Designing a minibinder for an ASCH domain-containing protein

The target is an ASCH domain-containing protein from Actinomycetes, or possibly one domain of it. The binding site is a mostly helical surface, with neighbouring strands and loops, where hydrophobic side chains lie among arginines and a few acidic residues.

Target sequence: MTRRYPIVRHRELWPSLPWRALRRRPPVAGADQILVYRTGRDAYTAGLSDTTLAARASAVSVVDLSRDVGLVLAWSLAARDSALDFPVRVTYRCTVVDPVAVVRARGTEAVSDTRRFLARDGRPSALDRACAPGDERDLHEALTTLVTARLARGSVPGVRVLADVEVGPADLHATEA

Starting binder, 63 residues with three helices: SRRRRRELFEEFKPKVKPVFQFFKRNGFSDGDAVDAIKWLWFIIFDDEDDEMLDKALEEIASE

The two are predicted to dock like this:
């Protein structure tokens, strides 16, 4: 997973050097993007290309405003009393709704960073007994409830996150992470 | 704020309880249910040592 989201690019316009600093050009916003200019210690302004803001800004971030940016997490859960596994997938759909909040918070690793997959050694052994083959609906309800509970707390400043949980029928080679 | 955090917790705990009950209905001990939920939480959200989750599960298991 190498997509940069929700901040696509960040540029310091006045690099701190002990000698003469050259002012960098602000980046250009593409389709479905907006610029967030840092104009003070905790002062940010969102906009498109604006030479007046760029002249005053110390930094500019490019924020992706695309609707429903998808991130997929997939793994498997062992079925009770079986050699079968349930394939599980969580699809996140993300939309930036407040690009200033995003930049002020300095990004949102929680939505785009899946660097920690559990090795088998960390899985609770009891979890293999959660559901028998054929109980995919009950497992789906439990996982959906858990995801909904987490997202209701609010997790990512300035980003609306929707999640969809899928649980497939138990199978011998359901999912490889 | 302390008041906002308490309001979030009071809304959060009842939403976690059905997941705990799912594991209990499937023969999990209280400890096994807590461990299962924390593992799922880690896998799904990459979130270890979540203080609000830990507190919610401790209270639910004590009921």
């Amino acid at each position: 997973m190498t997509r940069r989201y929700p901040i696509v690019r960040h540029r310091e316009l006045w690099p701190s050097l002990p000698w003469r600093a050259l002012r960098r050009r602000p980046p250009v916003a593409g389709a479905d993007q907006i610029l967030v200019y840092r104009t003070g210690r905790d002062a940010y302004t969102a906009g498109l290309s604006d030479t007046t803001l760029a002249a005053r800004a110390s930094a500019v971030s490019v924020v992706d405003l695309s609707r429903d940016v998808g991130l997929v997490l997939a793994w498997s859960l062992a079925a009770r009393d079986s050699a079968l596994d349930f394939p599980v997938r969580v699809t996140y759909r993300c939309t930036v709704v407040d690009p200033v909040a995003v930049v002020r918070a300095r990004g949102t690793e929680a939505v785009s960073d899946t660097r920690r997959f559990l090795a088998r050694d960390g899985r609770p052994s009891a979890l293999d007994r959660a559901c028998a083959p054929g109980d995919e609906r009950d497992l789906h309800e439990a996982l959906t409830t858990l995801v909904t509970a987490r997202l209701a707390r609010g997790s990512v400043p300035g980003v609306r996150v929707l999640a969809d949980v899928e649980v497939g029928p138990a199978d011998l080679h359901a999912t490889e992470a | 704020s302390r008041r906002r955090r308490r309001e979030l917790f009071e809304e959060f705990k009842p939403k976690v309880k059905p997941v705990f009950q799912f594991f209990k209905r499937n023969g999990f001990s209280d400890g096994d249910a807590v461990d299962a939920i924390k593992w799922l939480w880690f896998i799904i959200f990459d979130d270890e040592d979540d203080e609000m989750l830990d507190k919610a599960l401790e209270e639910i298991a004590s009921e």

All structures and binding outcomes here are computed, and none is measured. Each step mutates the best design so far and is compared with it.

1. What do E48D and D50N, in the loop after the binder's helix 2, do? Result: Predicted binding is greatly reduced. E48 has no stable target contact, whereas D50 forms a salt bridge with target R153 that neutral asparagine cannot keep. That loss may matter, but the mutations come together and the variant cannot be placed reliably.

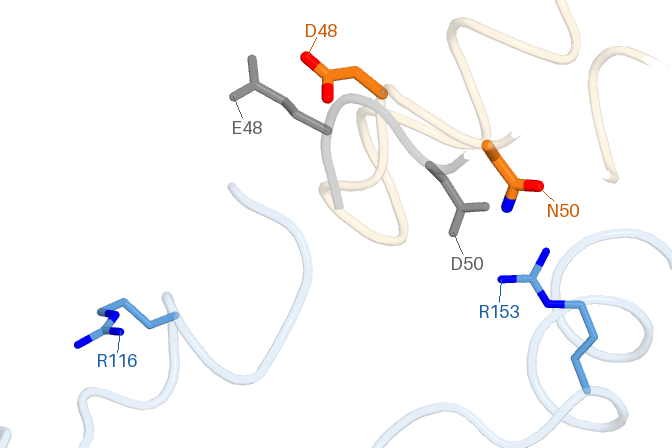
D50N and E48D with target R116 and R153; in close-ups, old side chains are gray, new ones orange and target residues blue. Here and below, any dashes link polar atoms that lie close in one sampled model; the discussion ignores those that don't recur across predictions.

2. How does the design fare with P18Q in helix 1 and L40V in helix 2? Result: The pair reduces predicted binding. Position 18 only grazes the target either way. The shorter V40 keeps target L143 and L146 but loses L77, and binder D32 loses its salt bridge with target R129. New contacts elsewhere apparently do not compensate.

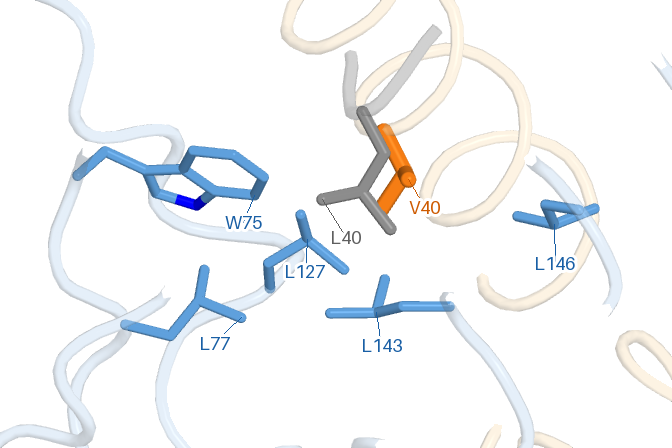
L40V with target L77, L143 and L146.

3. What follows when F12Y adds a hydroxyl in helix 1? Result: Predicted binding is sharply reduced. F12 rests against target A149 and R153. The variant has no dependable modelled position, so contacts cannot explain the drop.

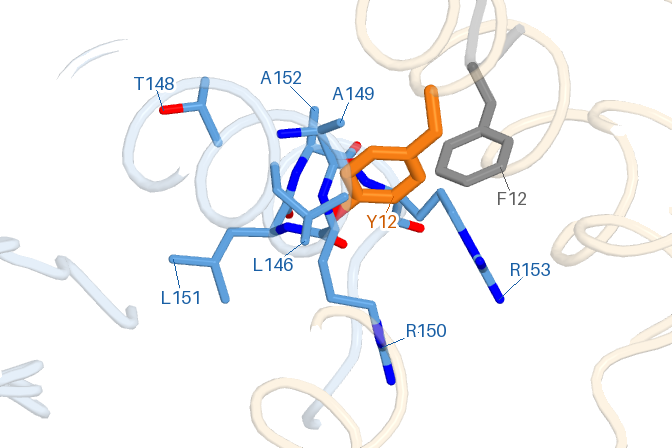
F12Y, overlaid on the earlier design's pose, with target A149 and R153.

4. What is the effect of P18K in helix 1? Result: Predicted binding is improved, and K18 is carried forward. Like proline, the lysine only brushes target T145, so that contact does not explain the gain. Lysine may suit the helix better, or its charge may complement nearby target E141.

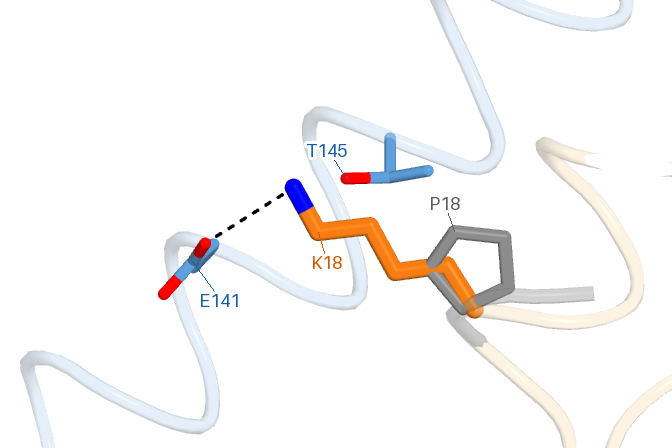
P18K with target E141 and T145.

5. What happens with F45Y, at the end of helix 2, plus the loop mutation D50N? Result: Together they greatly reduce predicted binding, and no reliable complex emerges. F45 lies against target V147 and R150, while D50 pairs with target R153. The added hydroxyl, the lost charge or both could be responsible.

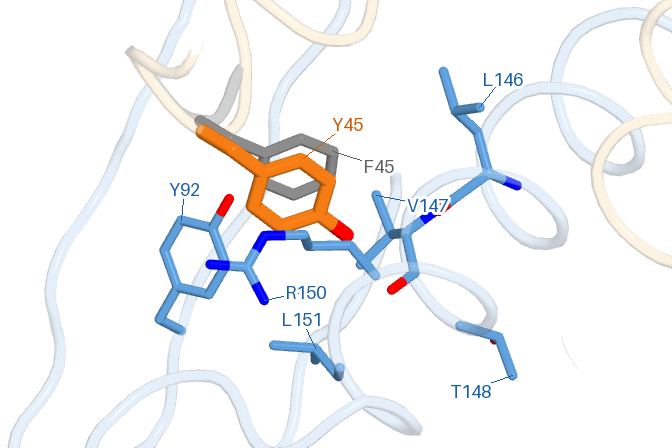
F45Y, overlaid on the earlier design's pose, with target V147 and R150.

6. How do A36M and I44V in helix 2 fare? Result: Predicted binding is much reduced, and the binder's placement becomes uncertain. A36 sits against target L127, where methionine may be too bulky. I44 meets target W75 and makes a backbone hydrogen bond to target Y92, and valine may fill that space less well. Neither effect is isolated.

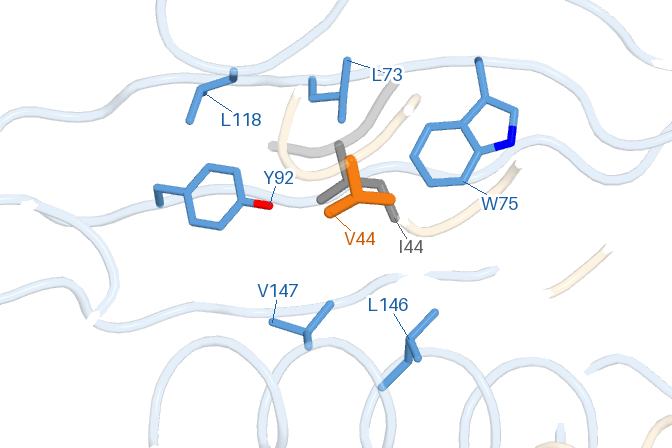
I44V with target W75 and Y92.

7. What comes of F23I in helix 1 with F42L in helix 2? Result: This step strongly reduces predicted binding. Position 23 trades a glancing contact with target A130 for one with A126, and position 42 has no stable partner before or after. Binder F22 loses target L139, but the contact changes hardly explain so large a drop.

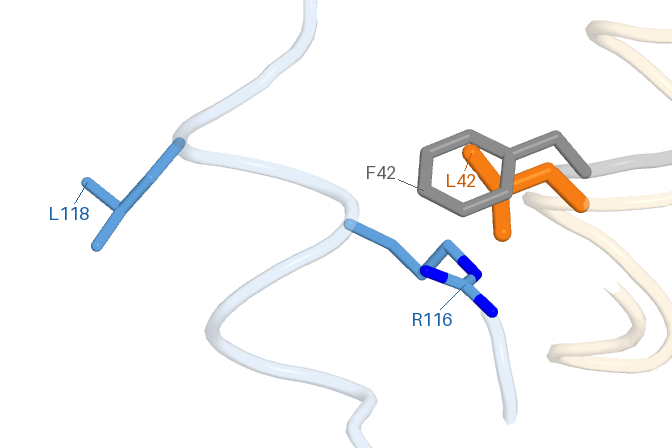
F42L with target R116 and L118.

8. What do two tyrosines in helix 2, W39Y and F42Y, do? Result: Predicted binding is greatly reduced. W39 spans target L77, R123, P124 and L127, and the smaller Y39 loses L77 while gaining G122. Y42 newly meets target R120. Losing tryptophan's broad ring is a plausible cause, though Y42 may contribute.

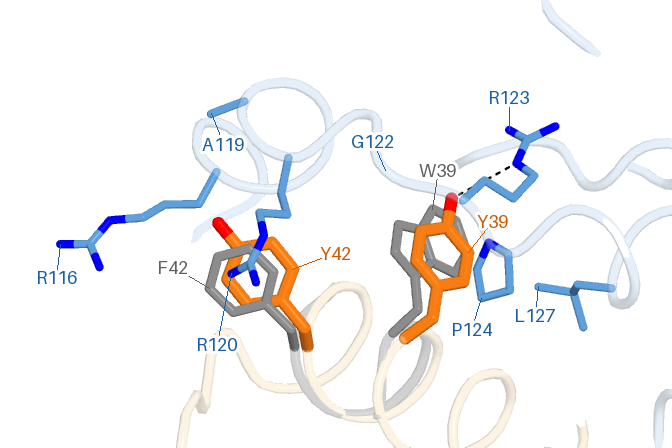
W39Y and F42Y with target R120, R123, P124 and L127.

9. How does F45L in helix 2 fare alongside the loop mutation D50Q? Result: They sharply reduce predicted binding, leaving no trustworthy placement. The mutations remove both the ring that meets target V147 and R150 and the charge that pairs with target R153. Every variant so far that neutralizes D50 does badly, which suggests the charge matters, although each carries a second mutation.

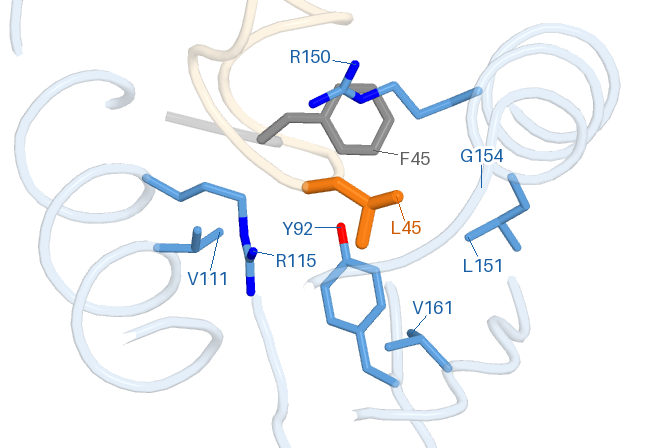
F45L with target Y92, R150 and L151.

10. What is the outcome of K18S in helix 1 with W41Y in helix 2? Result: Predicted binding is much reduced. S18 grazes target T145 as lysine does, but lacks its charge. Y41 keeps tryptophan's packing against target L146 and R150 and adds hydrogen bonds to R150 and R153. The contacts do not explain the loss, and either mutation could cause it.

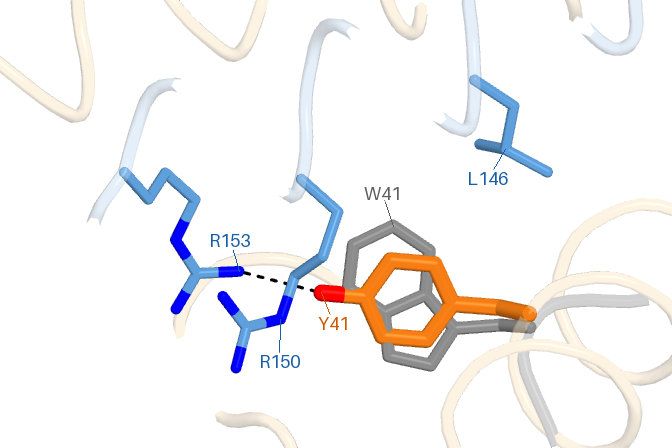
W41Y with target L146, R150 and R153.

11. What happens with N26R, at the end of helix 1, and D46G, just after helix 2? Result: The pair improves predicted binding, and both join K18 in the best design so far. N26 hydrogen-bonds to target R80. The longer, positive R26 instead forms a salt bridge with target D138, lies against target A130 and hydrogen-bonds to its backbone. G46 gives up a hydrogen bond to target S112, while binder W39 and I43 gain contact with target A119. Glycine may let helix 2 settle differently, but the credit cannot be divided.

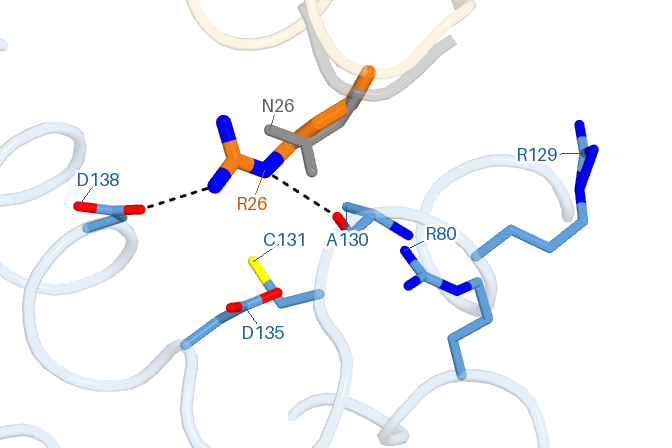
N26R with target R80, A130 and D138.

12. What do F12E in helix 1 and I44L in helix 2 change? Result: Predicted binding is essentially unchanged, and neither is kept. E12 replaces packing against target A149 and R153 with a salt bridge to R153. L44 retains the backbone hydrogen bond to target Y92 and shifts from target W75 to V147. Gains and losses may roughly cancel.

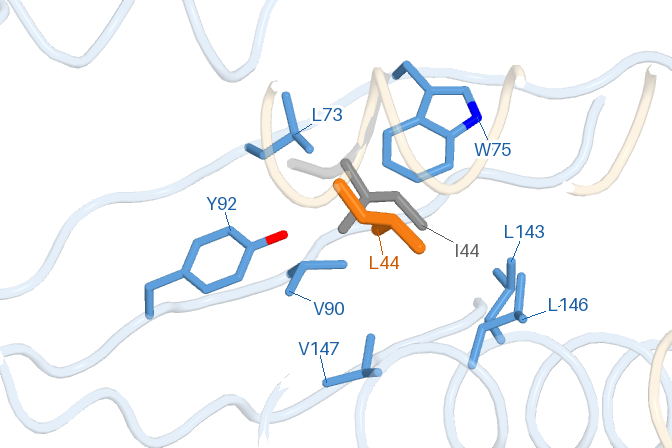
I44L with target W75, Y92 and V147.

13. How does R26Y in helix 1 fare? Result: This single mutation greatly reduces predicted binding. Tyrosine touches target A130, C131 and D135 and hydrogen-bonds to D138, but the salt bridge and the bond to the A130 backbone are gone. This acidic patch appears to favor a positive side chain.

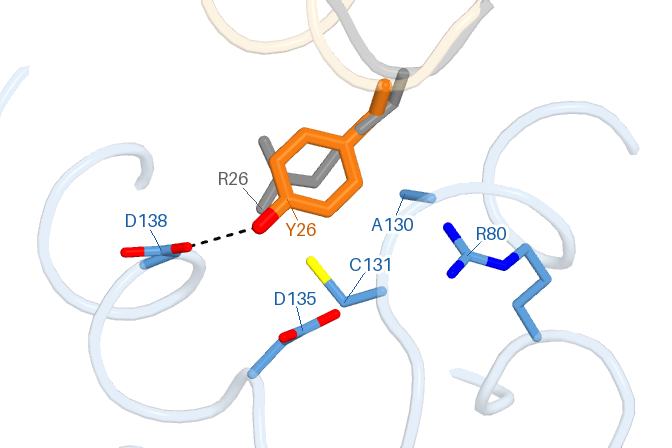
R26Y with target A130, C131, D135 and D138.

14. What does V19L in helix 1 do? Result: Predicted binding is reduced. Valine lies against target T145 and L146, whereas leucine keeps L146 but exchanges T145 for A142. Helix 2 contacts also change, suggesting that the larger side chain alters how the binder sits.

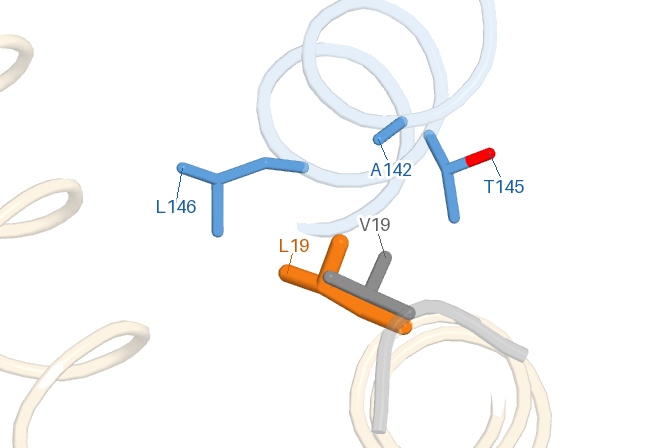
V19L with target A142, T145 and L146.

15. What follows from K15L in helix 1 and F28L in the next loop? Result: They leave predicted binding about unchanged and are not kept. L15 retains target T148 and A149 and adds T145, so a carbon chain may be enough there. L28 keeps target A126 and A130 but loses L127, which binder L40 picks up.

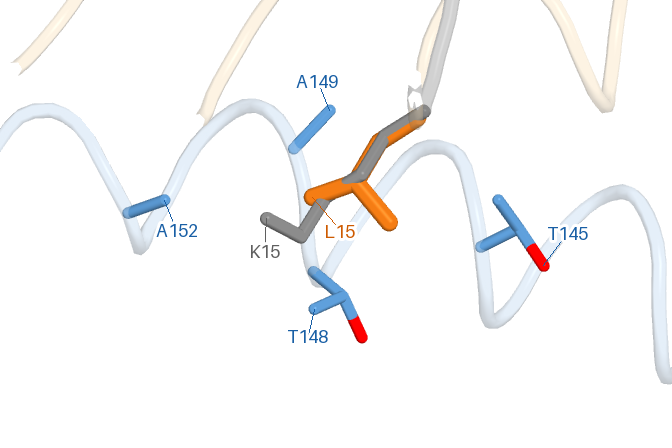
K15L with target T145, T148 and A149.

16. What is the effect of L40M in helix 2? Result: Predicted binding is reduced. Methionine keeps leucine's contact with target L143 and adds L146, while binder W39 loses its packing against target A119. Leucine's branched shape may fit this hydrophobic patch better than a longer, flexible chain.

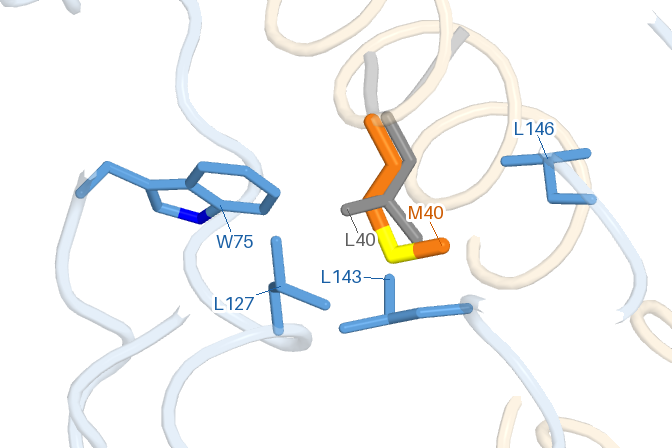
L40M with target L143 and L146.

The best design overall carries P18K, N26R and D46G. Its predicted binding is greatly improved over the start, and its interface is modelled with confidence.

Final sequence: SRRRRRELFEEFKPKVKKVFQFFKRRGFSDGDAVDAIKWLWFIIFGDEDDEMLDKALEEIASE

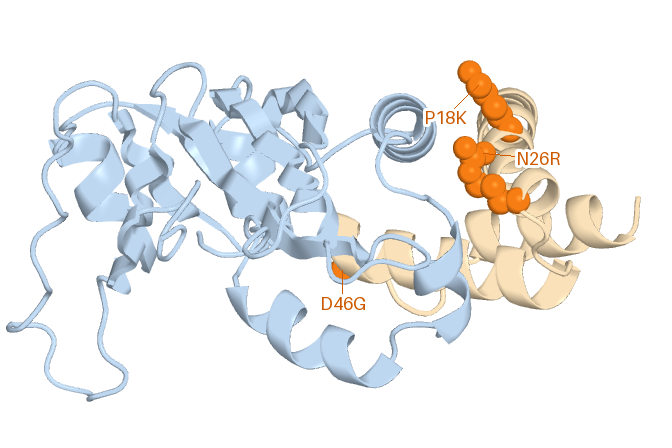
The final complex, with the target pale blue, the binder pale orange and the side chains that differ from the start as orange spheres.

The predictions favor a binder with a closely fitted hydrophobic face. Binder W39 covers target L77 and residues from A119 to L127, binder V19, L40, W41 and F45 meet the target helix from L143 to R150, and binder I43 and I44 rest on target W75. Single mutations support valine over leucine at 19, leucine over methionine at 40 and phenylalanine over tyrosine at 12. The case for keeping the aromatic side chains at 23, 39, 41, 42 and 45, and a small one at 36, rests on paired mutations.

Around that face, the predictions favor complementary charges: in the final model, binder K18, R26, D47 and D50 pair with target E141, D138, R150 and R153, respectively. Leucine at binder positions 15, 28 and 44 and glutamate at 12 are tolerated in the pairs tried. The predictions argue against giving up the charge at 26 and probably at 50, against swapping interface aromatics for tyrosine, and against assuming that extra contacts make a better design.